Client: The target is a bacterial nuclease: MAMTPEGKVKKKIVEQLKALGCYYFFPATGGYGKSGVPDIVGCYNGKFFGIECKAGKNTPTALQEKNLREISEAYGIACVVNEDNMNDIKQILGG

The starting antibody Fv is: VH: QVQLVQSGAEVKKPGASVKVSCKASGYTFTFYQIHWVRQAPGQGLEYMGWIYAQYGATNYAQKFQGRVTMTRDTSISTVYMEVRRLRSDDTAVYYCATLWGPNNVWGQGTLVTVSS VL: DIVMTQSPSSLSASVGDRVTITCRASQNIDDDLHWYQHEPGKAPKLLIYAADSLAGGVTSRFSGSGSGTDFTLTISTLQPEDFATYYCLQTYNRPYTFGGGTKVDIK

Consultant: Every structure and outcome here is a computed prediction, and none rests on a binding measurement.

Client: Numbering each chain sequentially, with H: for heavy, L: for light and no prefix for the target, what do H:T28S, H:F31D and H:P102D do together?

Consultant: They are predicted to impair binding. In the starting design, H:Thr28 hydrogen-bonds to Glu65, H:Pro102 rests against Gly56 and Lys57, and H:Phe31 nestles among Glu65, Leu68, Arg69, Ala78 and Val80. The candidate cannot be placed reliably. An aspartate may be poorly suited to the phenylalanine's partly nonpolar site, but no edit can be singled out.

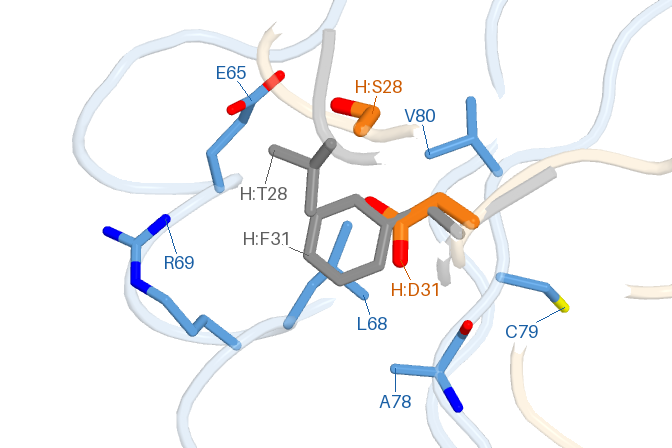
H:F31D and H:T28S laid onto the earlier pose near Glu65, Leu68 and Arg69, with old side chains gray, new ones orange and target residues blue. In every panel, a dashed line is a polar contact in that particular model; the text follows the consensus of the predictions, so the two can differ.

Client: What about H:Q54H?

Consultant: It is predicted to be deleterious. H:Gln54, in CDR-H2, hydrogen-bonds to the backbone of Gly76 and Ala78. A shorter, stiffer histidine may not reach the same atoms, though its contacts are too uncertain to tell.

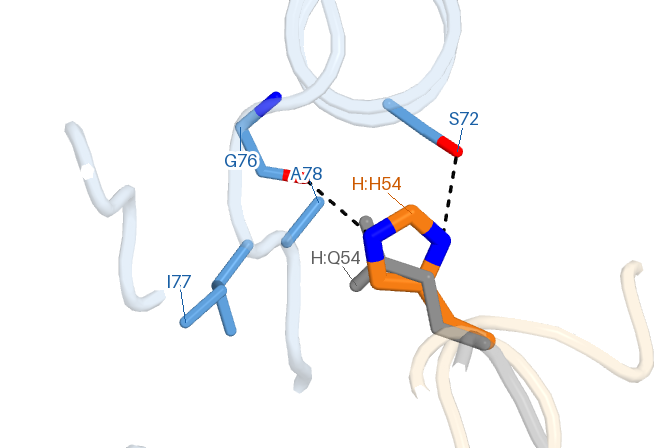
H:Q54H beside Gly76, Ile77 and Ala78.

Client: How do H:F31Y, H:N59S and L:Y92T fare?

Consultant: This candidate is predicted to destabilize the complex, and it has no dependable pose. H:Asn59 originally just grazes Gln91, as L:Tyr92 does Lys12 and Asn87. The added hydroxyl could crowd the snug site around H:Phe31, but the other edits may also contribute.

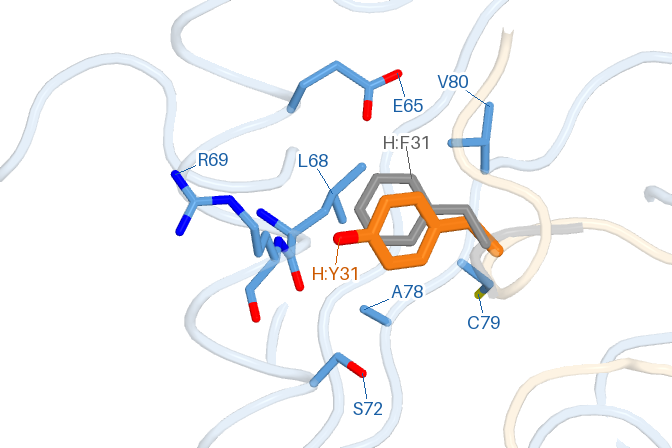
H:F31Y among Leu68, Arg69, Ser72 and Ala78.

Client: And H:Q33S?

Consultant: That edit is predicted to impair binding. H:Gln33 reaches from CDR-H1 to hydrogen-bond with Asn85 and Asp88. Serine is also polar but is probably too short to span that gap; the new arrangement is unresolved.

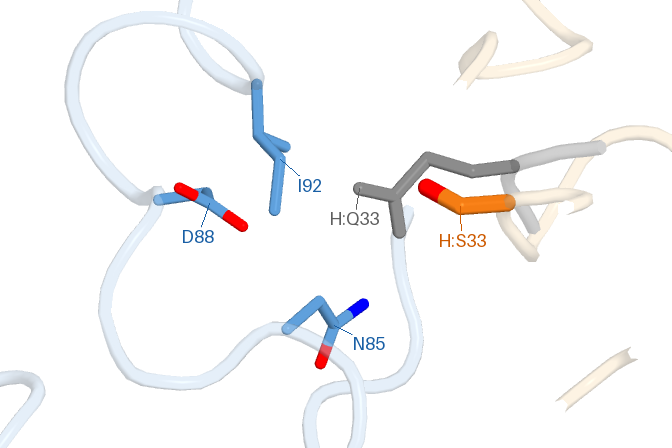
H:Q33S facing Asn85, Asp88 and Ile92.

Client: What happens with H:Q54L, H:W100Y and H:N103Q?

Consultant: Together they are predicted to be deleterious. Leucine cannot make the side-chain hydrogen bonds of H:Gln54, which is one plausible cost. In the starting CDR-H3, H:Trp100 bonds to Asp84 through its own backbone and H:Asn103 only brushes Thr59. Without a trustworthy pose, the effect of replacing them is unclear.

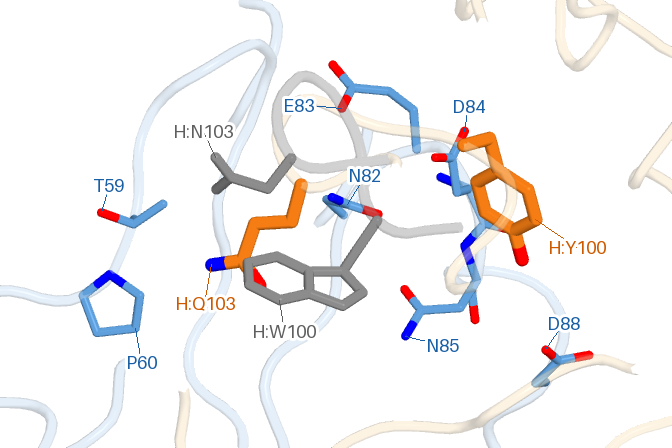
H:W100Y and H:N103Q superimposed on the earlier pose near Thr59, Asn82 and Asp84.

Client: What of H:Q33T, H:N103P and L:Y92D?

Consultant: The combination is predicted to destabilize the complex. Threonine, like serine, may fall short of Asn85 and Asp88, while proline restricts the CDR-H3 backbone and aspartate adds charge to CDR-L3. These remain possibilities, since the candidate's position on the target is uncertain.

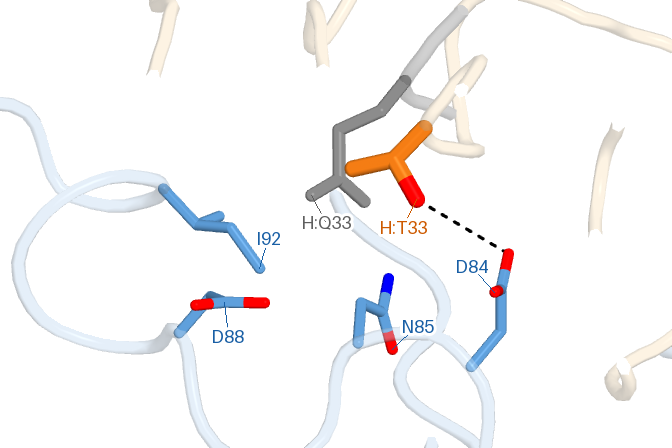
H:Q33T near Asp84, Asn85 and Asp88.

Client: How about H:T28E, H:Y32F and L:Y92G?

Consultant: These are predicted to impair binding, with no clear docking arrangement. Glutamate replaces a hydrogen-bond partner of Glu65 with a like charge, which could repel it. Phenylalanine keeps the ring that H:Tyr32 lays against Val80, and glycine may loosen CDR-L3. Their shares cannot be separated.

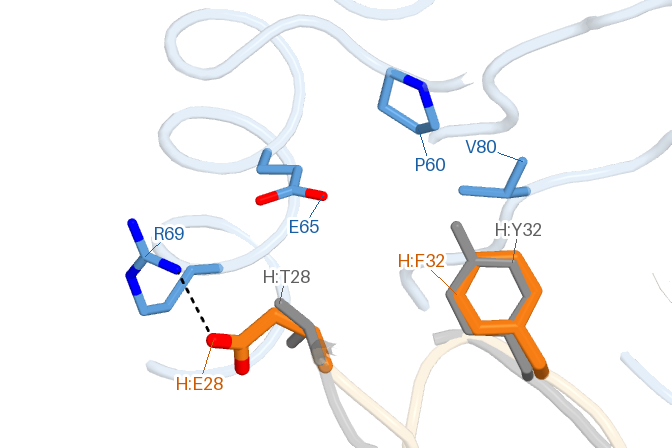
H:Y32F and H:T28E with Pro60, Glu65, Arg69 and Val80.

Client: What does H:F31A do alone?

Consultant: It is predicted to be deleterious. Alanine could in principle keep the backbone-to-backbone hydrogen bond between H:Phe31 and Val80, but a methyl group cannot fill the space beside Leu68, Arg69 and Ala78. No reliable pose emerges, which suggests that the ring itself matters.

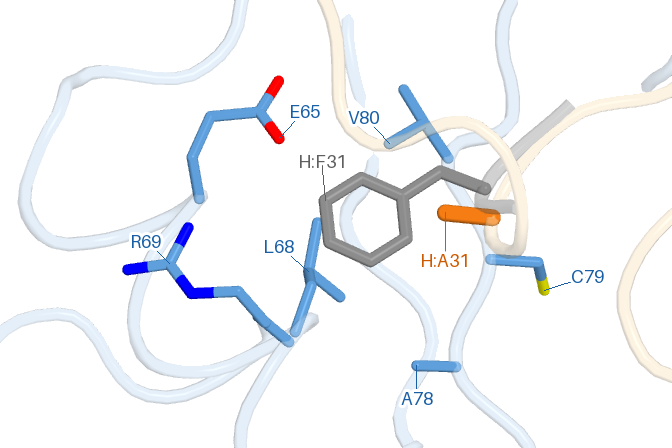
H:F31A next to Leu68, Arg69, Ala78 and Val80.

Client: And L:Y92D alone?

Consultant: This edit is predicted to destabilize the complex. The tyrosine's faint contacts with Lys12 and Asn87 do not explain that, and the aspartate cannot be located with confidence. A nearby lysine evidently does not guarantee a useful salt bridge.

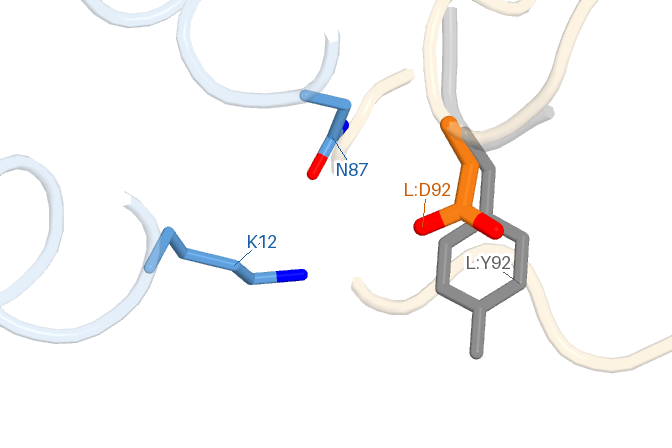
L:Y92D alongside Lys12 and Asn87.

Client: How does H:F31N compare?

Consultant: It is predicted to impair binding, so the starting sequence remains the best design so far. The new contacts are undetermined, but a small polar amide probably cannot replace the ring against Leu68 and Ala78. A need for phenylalanine's particular shape and nonpolar surface would also fit the alanine, aspartate and tyrosine candidates.

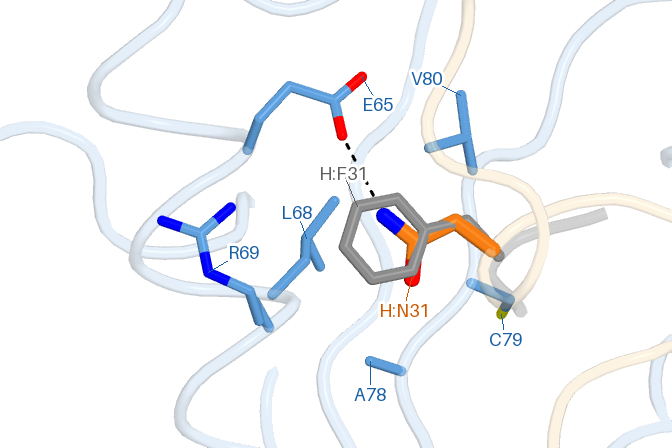
H:F31N amid Glu65, Leu68, Ala78 and Val80.

Client: What is the effect of H:W100H?

Consultant: It is predicted to improve binding and is carried forward. The backbone at this CDR-H3 position keeps its hydrogen bond to Asp84 and gains one to Asn82. Because these are main-chain bonds, the side chain's role is probably indirect: the smaller, more polar histidine may let the loop settle against this polar stretch of the target.

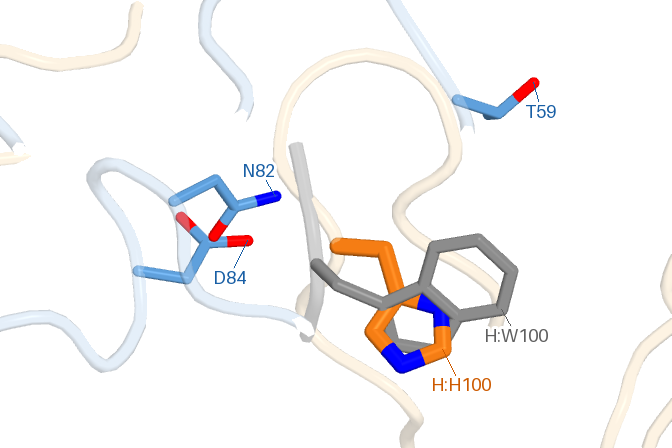
H:W100H near Thr59, Asn82 and Asp84.

Client: What does H:L99R do on that background?

Consultant: It is predicted to stabilize the complex, giving a new best design so far. Leucine simply leans on Asp84. Arginine keeps that contact, forms salt bridges with Glu83 and Asp84, and hydrogen-bonds to the Gly56 backbone, so it likely suits this acidic loop better.

Elsewhere, H:His100 now meets Thr59 but gives up its bond to Asn82, L:Tyr96 settles against Asp88, and H:Phe31 loses packing with Glu65 and Val80.

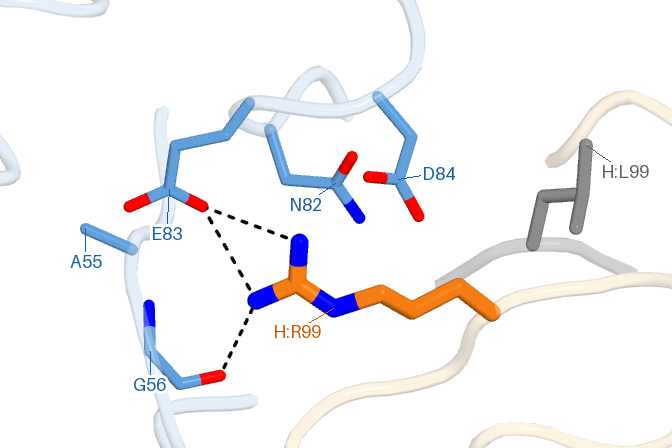
H:L99R beside Gly56, Glu83 and Asp84.

Client: What about L:Y96F?

Consultant: That is predicted to be deleterious, and the tyrosine stays. In CDR-L3, L:Tyr96 lies against Asp88 and hydrogen-bonds to it. Phenylalanine only skims Asp84 and Asp88, and H:Tyr52 also loses its packing with Ile77. As the edit removes just the hydroxyl, that group's bond to the carboxylate is likely what matters.

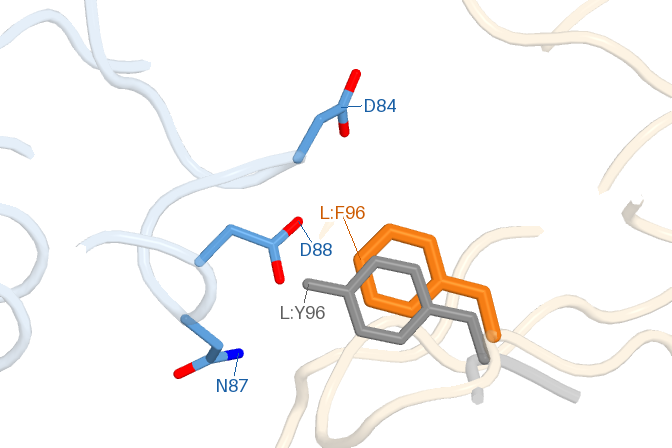
L:Y96F with Asp84, Asn87 and Asp88.

Client: How do H:F31K, L:D32E and L:A50S turn out?

Consultant: They are predicted to impair binding severely, and none is kept. Beforehand, L:Asp32 forms a salt bridge with Lys12 and a hydrogen bond with Asn87, while L:Ala50 touches Glu83. A longer glutamate could upset that geometry, and lysine in place of H:Phe31 would bring positive charge near Arg69. No credible pose is available to distinguish the causes.

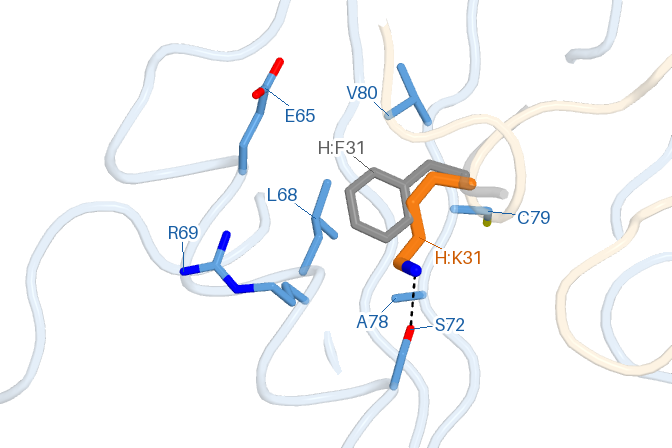
H:F31K among Glu65, Leu68, Arg69 and Ala78.

Client: And H:R99H?

Consultant: It is predicted to be beneficial and joins the best design so far. Arginine's salt bridges and its bond to Gly56 go. Histidine instead lies against Asp84 and Asn85, hydrogen-bonds to Asn85 and the Val80 backbone, and bonds to Asn82 through its own backbone.

Lys57 trades its contact with H:Pro102 for hydrogen bonds with H:Asn104 and the H:Gly101 backbone, and H:Phe31 regains Glu65. Taken together, leucine, arginine and histidine suggest that this position rewards well-placed polar bonds without requiring a salt bridge.

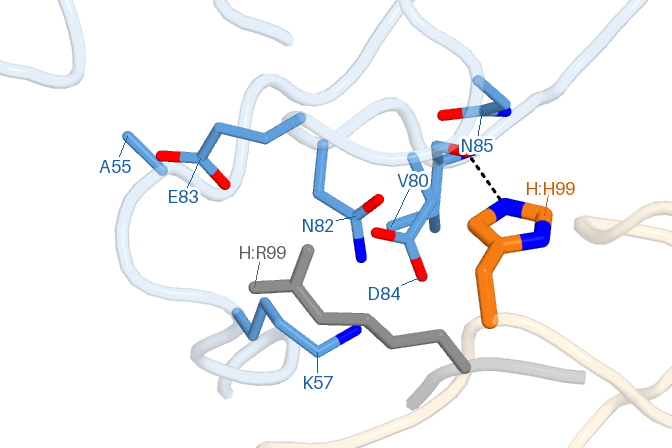
H:R99H near Val80, Asn82, Asp84 and Asn85.

Client: What does L:Y49E do?

Consultant: It is predicted to destabilize the complex greatly and is not retained. Although a framework residue, L:Tyr49 covers Gly56, Lys57 and Glu83 and hydrogen-bonds to the Gly56 backbone. Glutamate gives that up and puts negative charge close to Glu83 and Asp84, where repulsion is likely.

H:Gly101 and H:Asn104 also lose their bonds to Lys57. Added packing of H:Pro102 with Lys57 and of L:His34 with Glu83 apparently cannot compensate.

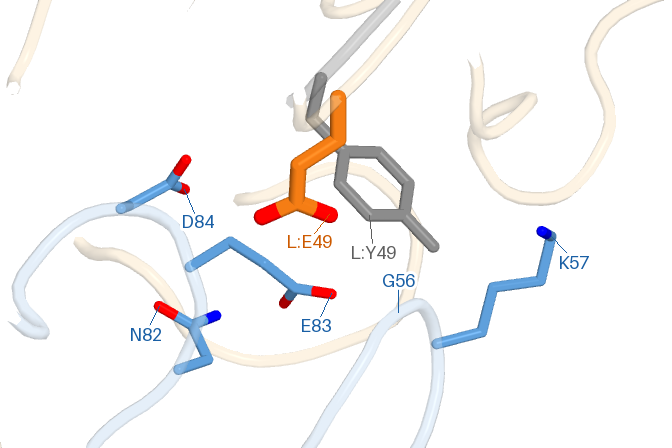
L:Y49E facing Gly56, Lys57, Glu83 and Asp84.

Client: What happens with H:T30I, H:Y52F and H:Y55I?

Consultant: The set is predicted to improve binding and is kept. H:Phe52 retains the ring's contacts with Ile77, Cys79 and Ile92, without the tyrosine's hydrogen bond to the Ala78 backbone. H:Ile55 stays against Ile77 but leaves Lys47. H:Ile30 is peripheral like the threonine, brushing Ser72 as well as Ala78.

Nearby, H:Thr28 gains a hydrogen bond to Arg69, and H:Gln54 rests against Ala78 while losing its bond to Gly76. Less polar side chains may suit the hydrophobic patch around Ile77, but the credit belongs to the group.

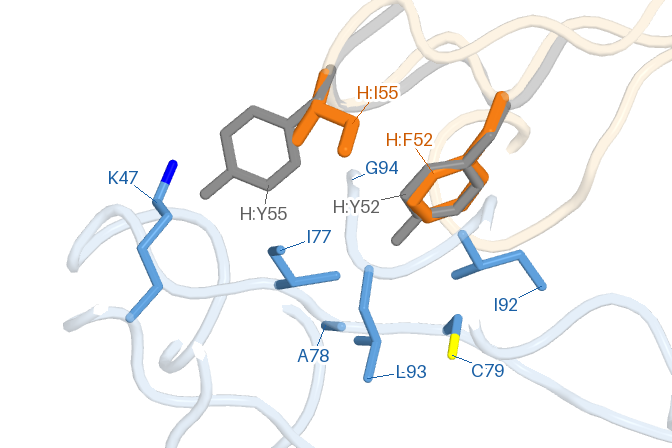
H:Y52F and H:Y55I beside Lys47, Ile77, Cys79 and Ile92.

Client: Which design is best overall?

Consultant: The one carrying H:T30I, H:Y52F, H:Y55I, H:L99H and H:W100H. Together these are predicted to improve binding greatly over the start, with a confidently modelled interface. Its sequence is: VH: QVQLVQSGAEVKKPGASVKVSCKASGYTFIFYQIHWVRQAPGQGLEYMGWIFAQIGATNYAQKFQGRVTMTRDTSISTVYMEVRRLRSDDTAVYYCATHHGPNNVWGQGTLVTVSS VL: DIVMTQSPSSLSASVGDRVTITCRASQNIDDDLHWYQHEPGKAPKLLIYAADSLAGGVTSRFSGSGSGTDFTLTISTLQPEDFATYYCLQTYNRPYTFGGGTKVDIK

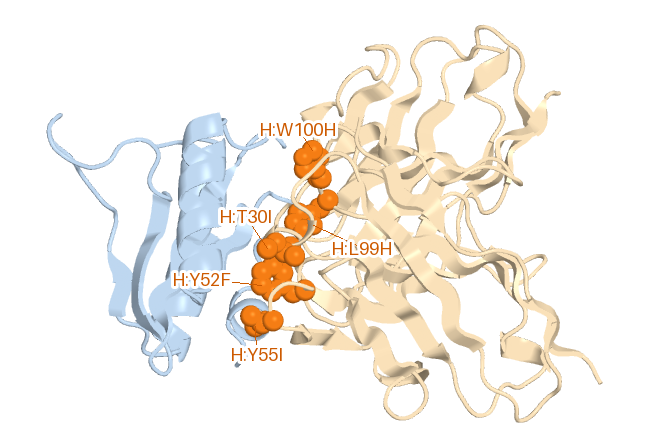
The whole final complex, with the target pale blue, the binder pale orange and side chains that differ from the start as orange spheres.

Client: What does this target want from a binder?

Consultant: The predictions favor nonpolar packing on one part of the site and precise polar bonding on the other. For packing, they favor H:Phe31 against Leu68, Arg69 and Ala78. They also favor H:Phe52 and H:Ile55 around Ile77, though only as a set with H:Ile30. Beside that patch, H:Gln54 supplies an amide for the target's backbone.

Along the acidic loop from Asn82 to Asp88, they favor hydrogen-bonding side chains with enough reach: H:Gln33, H:His99 and L:Tyr96, with histidine preferred to tryptophan at H:100. L:Tyr49 provides a ring over Gly56, Lys57 and Glu83. The CDR-L1 residues L:Asp30, L:Asp31 and L:Asp32 meet the basic patch of Lys8 and Lys12, although no candidate isolates their contribution.

The predictions argue against small or polar replacements for H:Phe31, shortening H:Gln33, histidine at H:54 and removing the hydroxyl of L:Tyr96. They also disfavor an acid at L:92 and, most strongly among the single edits, an acid at L:49 facing Glu83 and Asp84.